Side-chain recognition between a minibinder and a YtkA-like protein

The starting design is a helical minibinder of 68 residues that lies across the strands and adjoining loops of a YtkA-like protein from Thiothrix. All structures and binding effects described here are computed, not measured.

Target sequence: MSTKWLTLILSLLLAGCYGSHTTVWERQQTSDKALYQAELTCATLPTVGVFQDCVLRLDNTPALPSDLLIAVDGGMPSHGHGLPTAPQAIPTGKPGEFRIDGLKYSMPGEWVLGFLLHSALVPSAQDKIVFWFTL

Starting design: QNDRLDPAEFLRQYNQLRQETARLYQAGRYEESRQAFLRTLEFIYRHFLGDEEKESDADSFLGALAAQ

Predicted starting complex, target first:
């Protein structure tokens, strides 16, 4: 009786842990020209000195340019310095979804994280998305 | 006039600049890293953001990056 229950509970816990990615921190933003609605989700709160596990998702209605490229930059406006690393936005294979690789913050305070969007096929799709936060 | 690059070439050159900035930071060369970051912002201004940011120095460019 209890042994079968314990096995089932353990299996569910393992499956839950393995397949569960908790979004602890989320921000939504409209791009500067209002061409994009964006969501940035991270598995942890923004934390100094820790590589962030974040995903950028763009609303793809209407469809995004097929060659959309994104540069990542950021910094602390009040301190005039940038990120300690060189993060990149890597397509996940889902339309409009990008994993942010190599993102790390160097000190506490007010931060800006910016995404510069452009396309050779659709030059008018050039825009930027800017997130603000304190850590 | 800004000298806009093809997007793939922009991203390639941008990544090289950011990688140099990060290399200097990770080597403990913080002032050199800050100067490299400012050159990276100037590159973005010249090839991406356009003329409205052209008269600004690098510090105000970071503020413009924060603008909605």

Along the binder's first helix, P7 and F10 rest on target H118, L11 covers target A71, and Y14 and R18 share target D73 through a hydrogen bond and a salt bridge, respectively. A22 and Y25 meet the target loop bearing P84 and T85. From the second helix, F37 lies against target H81 and G82, while I44 and F48 gather around target L116. Below, residues belong to the binder unless marked as the target's.

(1) Versus the running best, here the starting design, P7T+L11D is predicted to bind far worse. No reliable pose emerges. P7 had fitted against target H118, S119 and A120, and L11 against target A71. Burying aspartate's charge beside that alanine is plausibly costly, though either swap could be responsible.

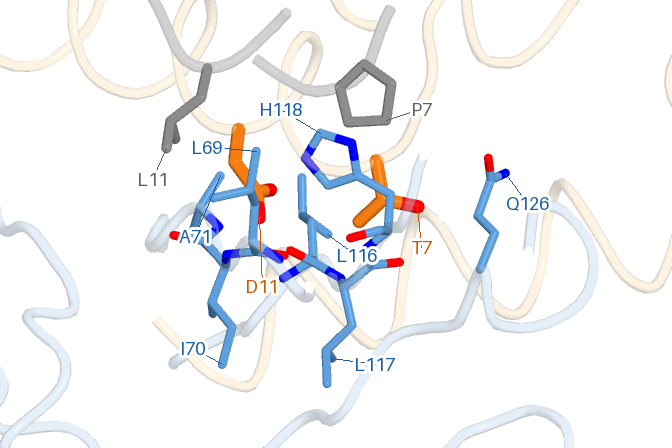
P7T+L11D overlaid on the earlier pose, with old side chains gray, new ones orange and target residues, including A71 and H118, blue. These views use one predicted model apiece and draw its polar contacts as dashes; only those that persist from model to model count as bonds in the text.

(2) For the D6E+A67L mutant, we'd expect stronger binding than the running best's, and both swaps carry forward. Neither loop position holds a steady target contact before or after. Elsewhere, F10 gains packing on target L116 and F37 on target G80, so the benefit may be indirect.

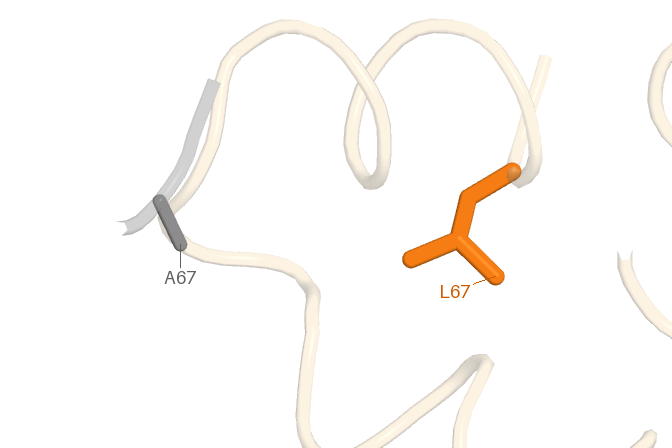
A67L, with no target residue near enough to draw.

(3) A8I+Y25S likely makes a much looser binder than the running best, with no dependable placement. A8 only grazes target L69, whereas Y25 leans on target P84 and S106. Aromatic rings pair well with proline, so losing the ring is the likelier cause.

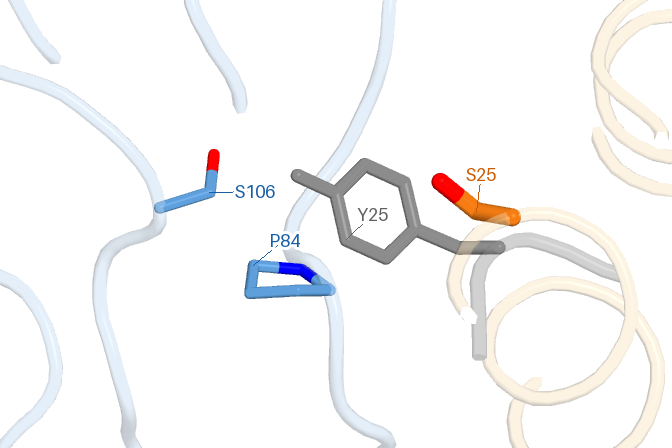
Y25S beside target P84 and S106.

(4) Against the running best, R18Q likely loses heavily on binding, and its pose is uncertain. Arginine forms a salt bridge with target D73, hydrogen-bonds to the backbone of target T85 and touches target A86. Shorter and uncharged, glutamine presumably cannot tie strand and loop together this way.

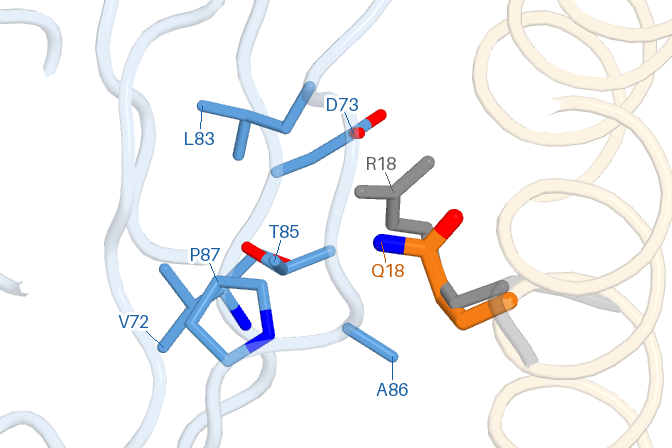
R18Q overlaid on the earlier pose near target D73, T85 and A86.

(5) Versus the running best, R4N+A8L is predicted to bind worse. Leucine adds packing on target L69, while position 4 gives up a faint touch on target Q126. The recently gained F10 and F37 contacts disappear, as does F48's backbone hydrogen bond to target Q126, losses that may outweigh the local gain.

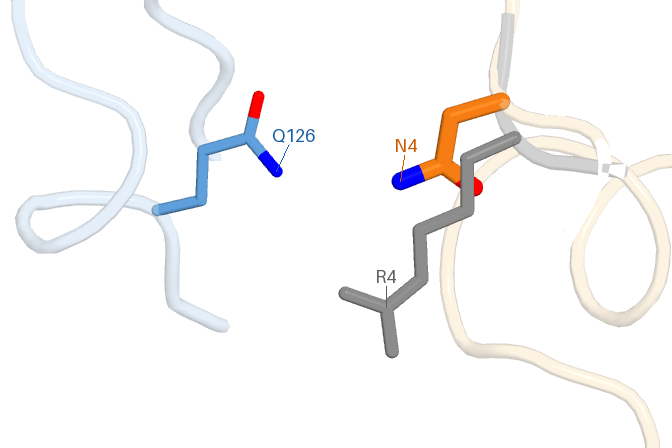
R4N beside target Q126.

(6) For F37S+L62V, we'd expect binding far weaker than the running best's. The mutant finds no convincing seat. F37 had covered target G80, H81 and G82, where glycines leave backbone accessible to a flat ring. Serine probably cannot fill that space, although L62, which brushed target V112, L116 and K128, changes too.

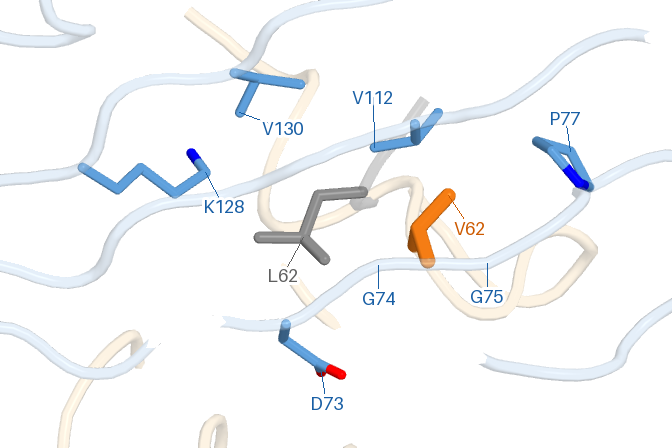
L62V overlaid on the earlier pose near target V112 and K128.

(7) Y14R+R18K likely leaves the binder far looser than the running best, without a settled pose. Both new residues could pair with acidic target D73, yet that appears insufficient. The geometry of the old hydrogen bonds, including those to the backbone of target V72 and T85, may matter more than added charge.

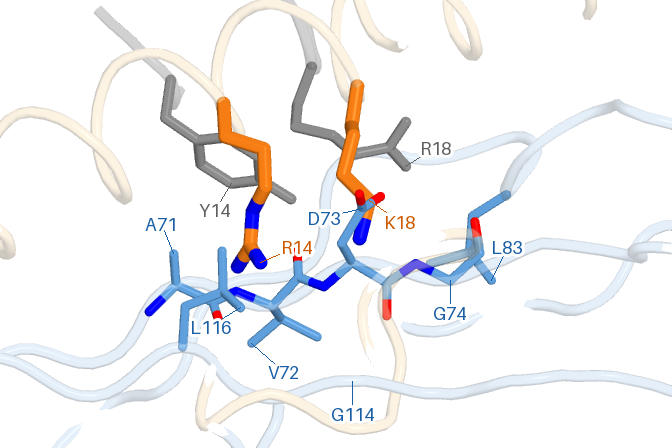
Y14R+R18K overlaid on the earlier pose near target V72 and D73.

(8) Against the running best, F37M+F61D likely loses by a wide margin, and cannot be placed with confidence. Flexible methionine replaces the ring on the target's G80–G82 loop, and a carboxylate replaces the ring on target V112. Either could undermine the packing.

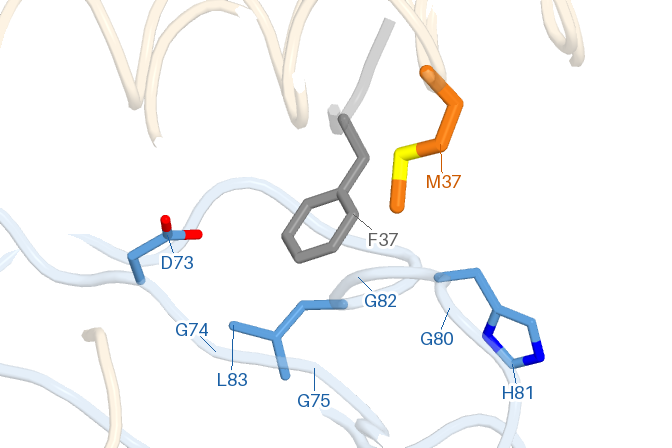
F37M overlaid on the earlier pose near target G80, H81 and G82.

(9) Versus the running best, F48L+D57N is computed to bind far worse, with no clear docking arrangement. F48 had spanned target L116, L117, H118 and Q126, a patch leucine may be too small to cover. D57N also removes the charge that paired with target K128, so the cause is not isolated.

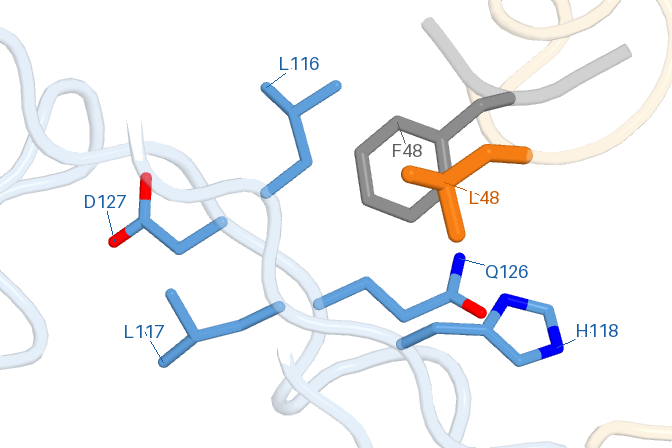
F48L beside target L116, H118 and Q126.

(10) For E6Q+Y14W, we'd expect weaker binding than the running best's. Q6 merely skims target A120. Tryptophan keeps a hydrogen bond to target D73 and lies along target A71 to D73, but lacks tyrosine's bond to the backbone of target V72. Its bulk may fit less well, though E6Q could contribute.

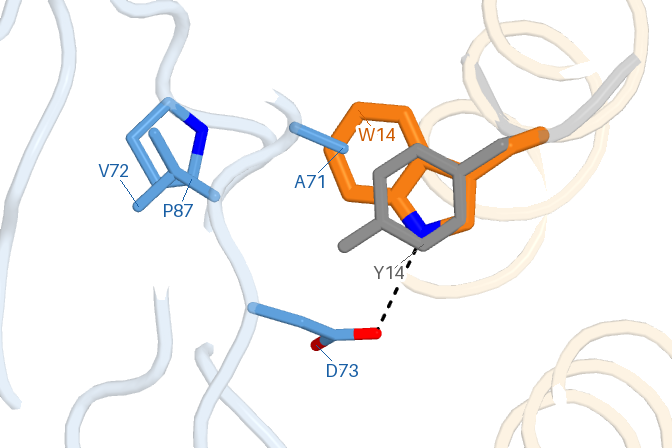
Y14W beside target A71, V72 and D73.

(11) P7W+R18Y likely loosens binding greatly relative to the running best, leaving the pose unresolved. Tryptophan may crowd proline's place on target H118 to A120, while tyrosine cannot reproduce arginine's salt bridge to target D73.

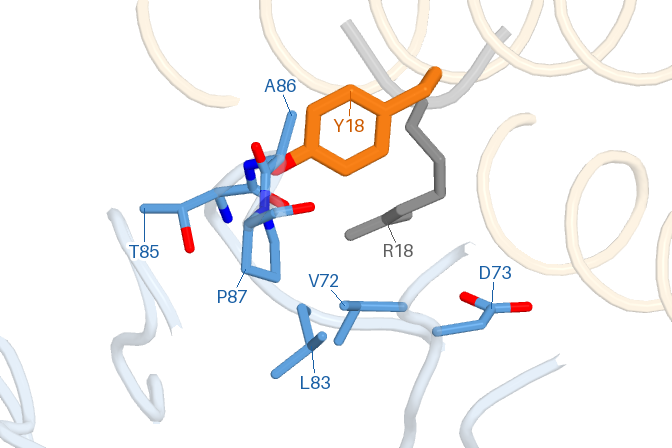
R18Y overlaid on the earlier pose near target D73 and T85.

(12) Against the running best, D57Y+A64F likely wins on binding, and the pair is kept. D57 had bridged to target K128 but also sat near the like charge of target D32. Neither new ring makes a steady contact, and L65 leaves target P77. Relief of repulsion is a possible reason, but the contacts do not settle it.

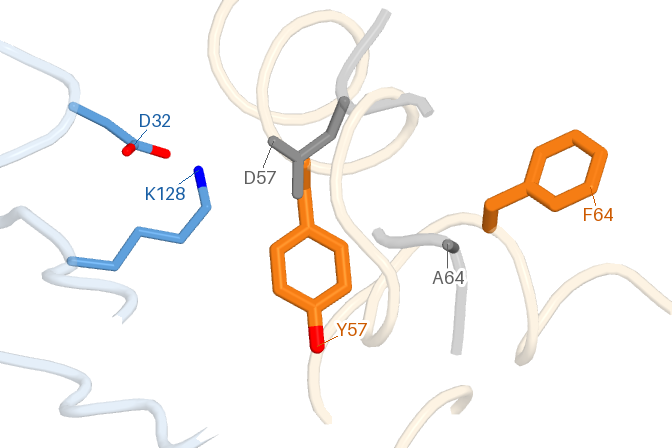
D57Y+A64F with target D32 and K128.

(13) Versus the running best, R18W+Y25W is predicted to bind far worse, and in a different pose. The old residues held the target's L83–A86 loop. Now W18 meets target H118, and W25 meets target D67, L69, A120 and L121, suggesting that the bulky pair cannot sustain the original grip.

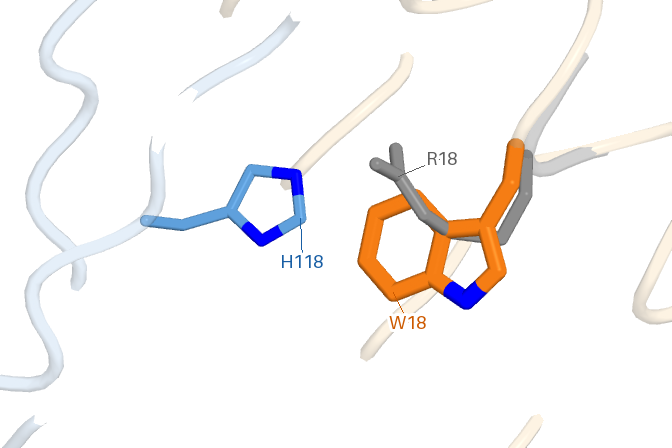
R18W beside target H118, with the old binder overlaid on the mutant's pose.

(14) For A22L, we'd expect binding much weaker than the running best's, and no trustworthy pose appears. Alanine's methyl group sits directly against target T85. Leucine probably needs more room than exists and props the helix away from that loop.

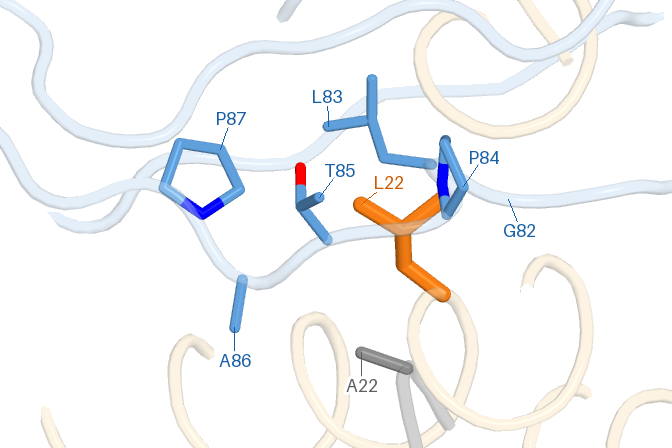
A22L overlaid on the earlier pose near target P84, T85 and A86.

(15) Y14H likely makes a tighter binder than the running best, and takes its place. Histidine retains the packing on target A71 and D73 and the hydrogen bond to the latter, while R18 gains packing on target L83. The bond to target V72 is lost, so it appears dispensable. A smaller ring may let the helix settle better.

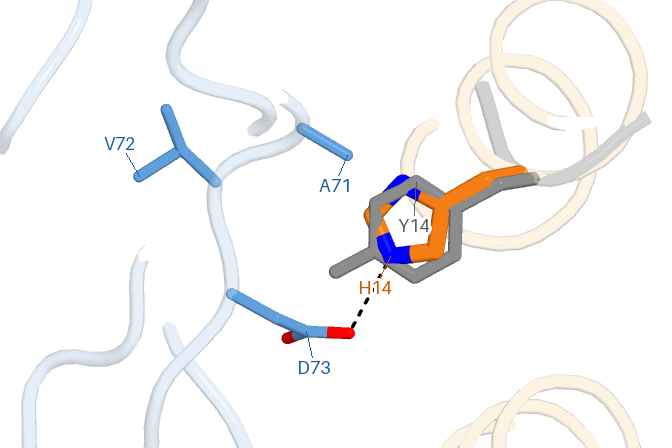
Y14H beside target A71, V72 and D73.

(16) Against the running best, A8L+A22I likely loses badly, with no credible pose. A8L, next to target L69, was compatible with docking in mutant 5. Suspicion therefore falls on isoleucine, which may crowd target T85 as leucine seemed to.

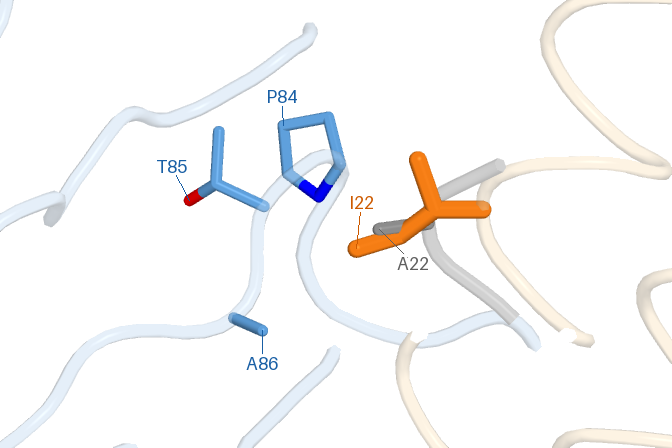
A22I beside target P84, T85 and A86.

(17) Versus the running best, G50S+F64A is predicted to bind better, and both swaps are retained. Position 50 has no steady target contact either way. F64 had by now come to rest on target P77 and V112, whereas alanine meets target W132. E53 trades its salt bridge from target K33 to target K128, F48 also reaches that new partner, and F61 gains target G114, although F37 leaves target G80. This suggests a modest reseating, attributable to neither swap alone.

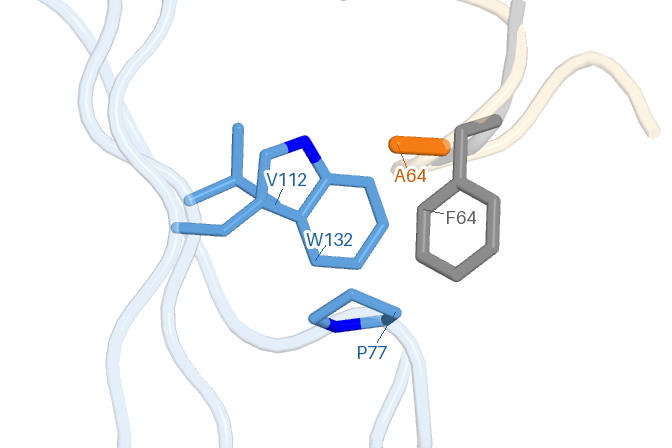
F64A with target P77, V112 and W132.

(18) For L11Y, we'd expect binding far weaker than the running best's. Tyrosine keeps leucine's contacts with target L69 and A71 and adds target I70, and F37 regains target G80. However, F48 loses target D127, and F61 loses target G114 and V130. The larger side chain may tilt the binder off these strands.

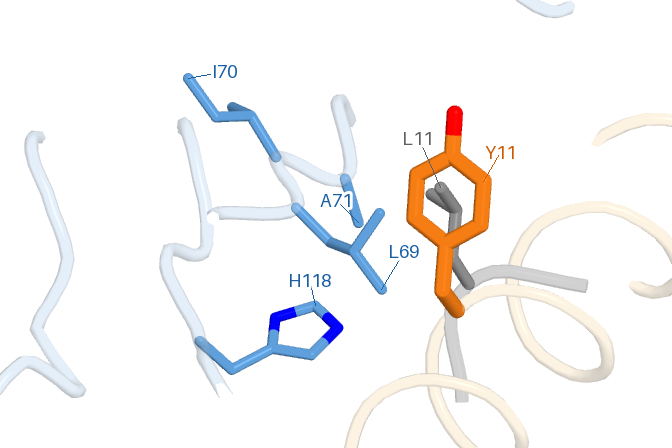
L11Y beside target L69, I70 and A71.

The best of the series is mutant 17, predicted to bind far better than the start and modelled with a confident interface. It carries D6E+Y14H+G50S+D57Y+A67L, with position 64 back at alanine.

Final design: QNDRLEPAEFLRQHNQLRQETARLYQAGRYEESRQAFLRTLEFIYRHFLSDEEKESYADSFLGALALQ

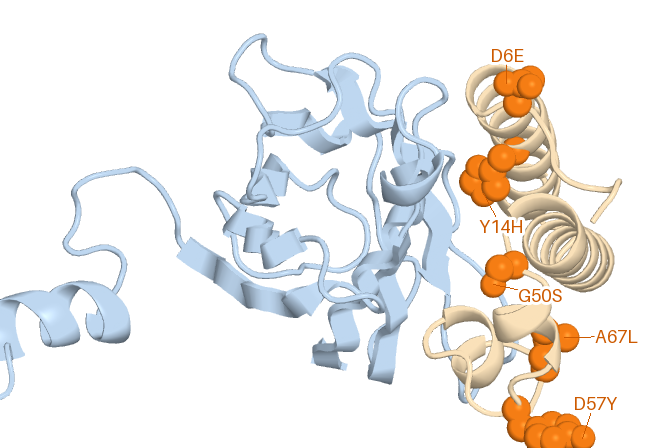
The final complex, with the target pale blue, the binder pale orange and side chains that differ from the start as orange spheres.

For this target, the predictions favor a polar center flanked by nonpolar packing. At the center, target D73 takes a compact hydrogen-bonding ring at binder position 14, histidine faring best, and arginine at 18, which also holds the backbone of target L83 and T85. Small alanine suits position 22 against target T85, and leucine suits 11 against target L69 and A71.

Around them, the models favor proline at 7 and aromatic rings at 25 on target P84, at 37 on target H81 and G82, at 48 along target L116 to H118, and at 61 on target V112, though this evidence comes from paired swaps. They argue against replacing R18, enlarging 11 or 22, putting charge on the nonpolar patches, and trading those rings for smaller side chains.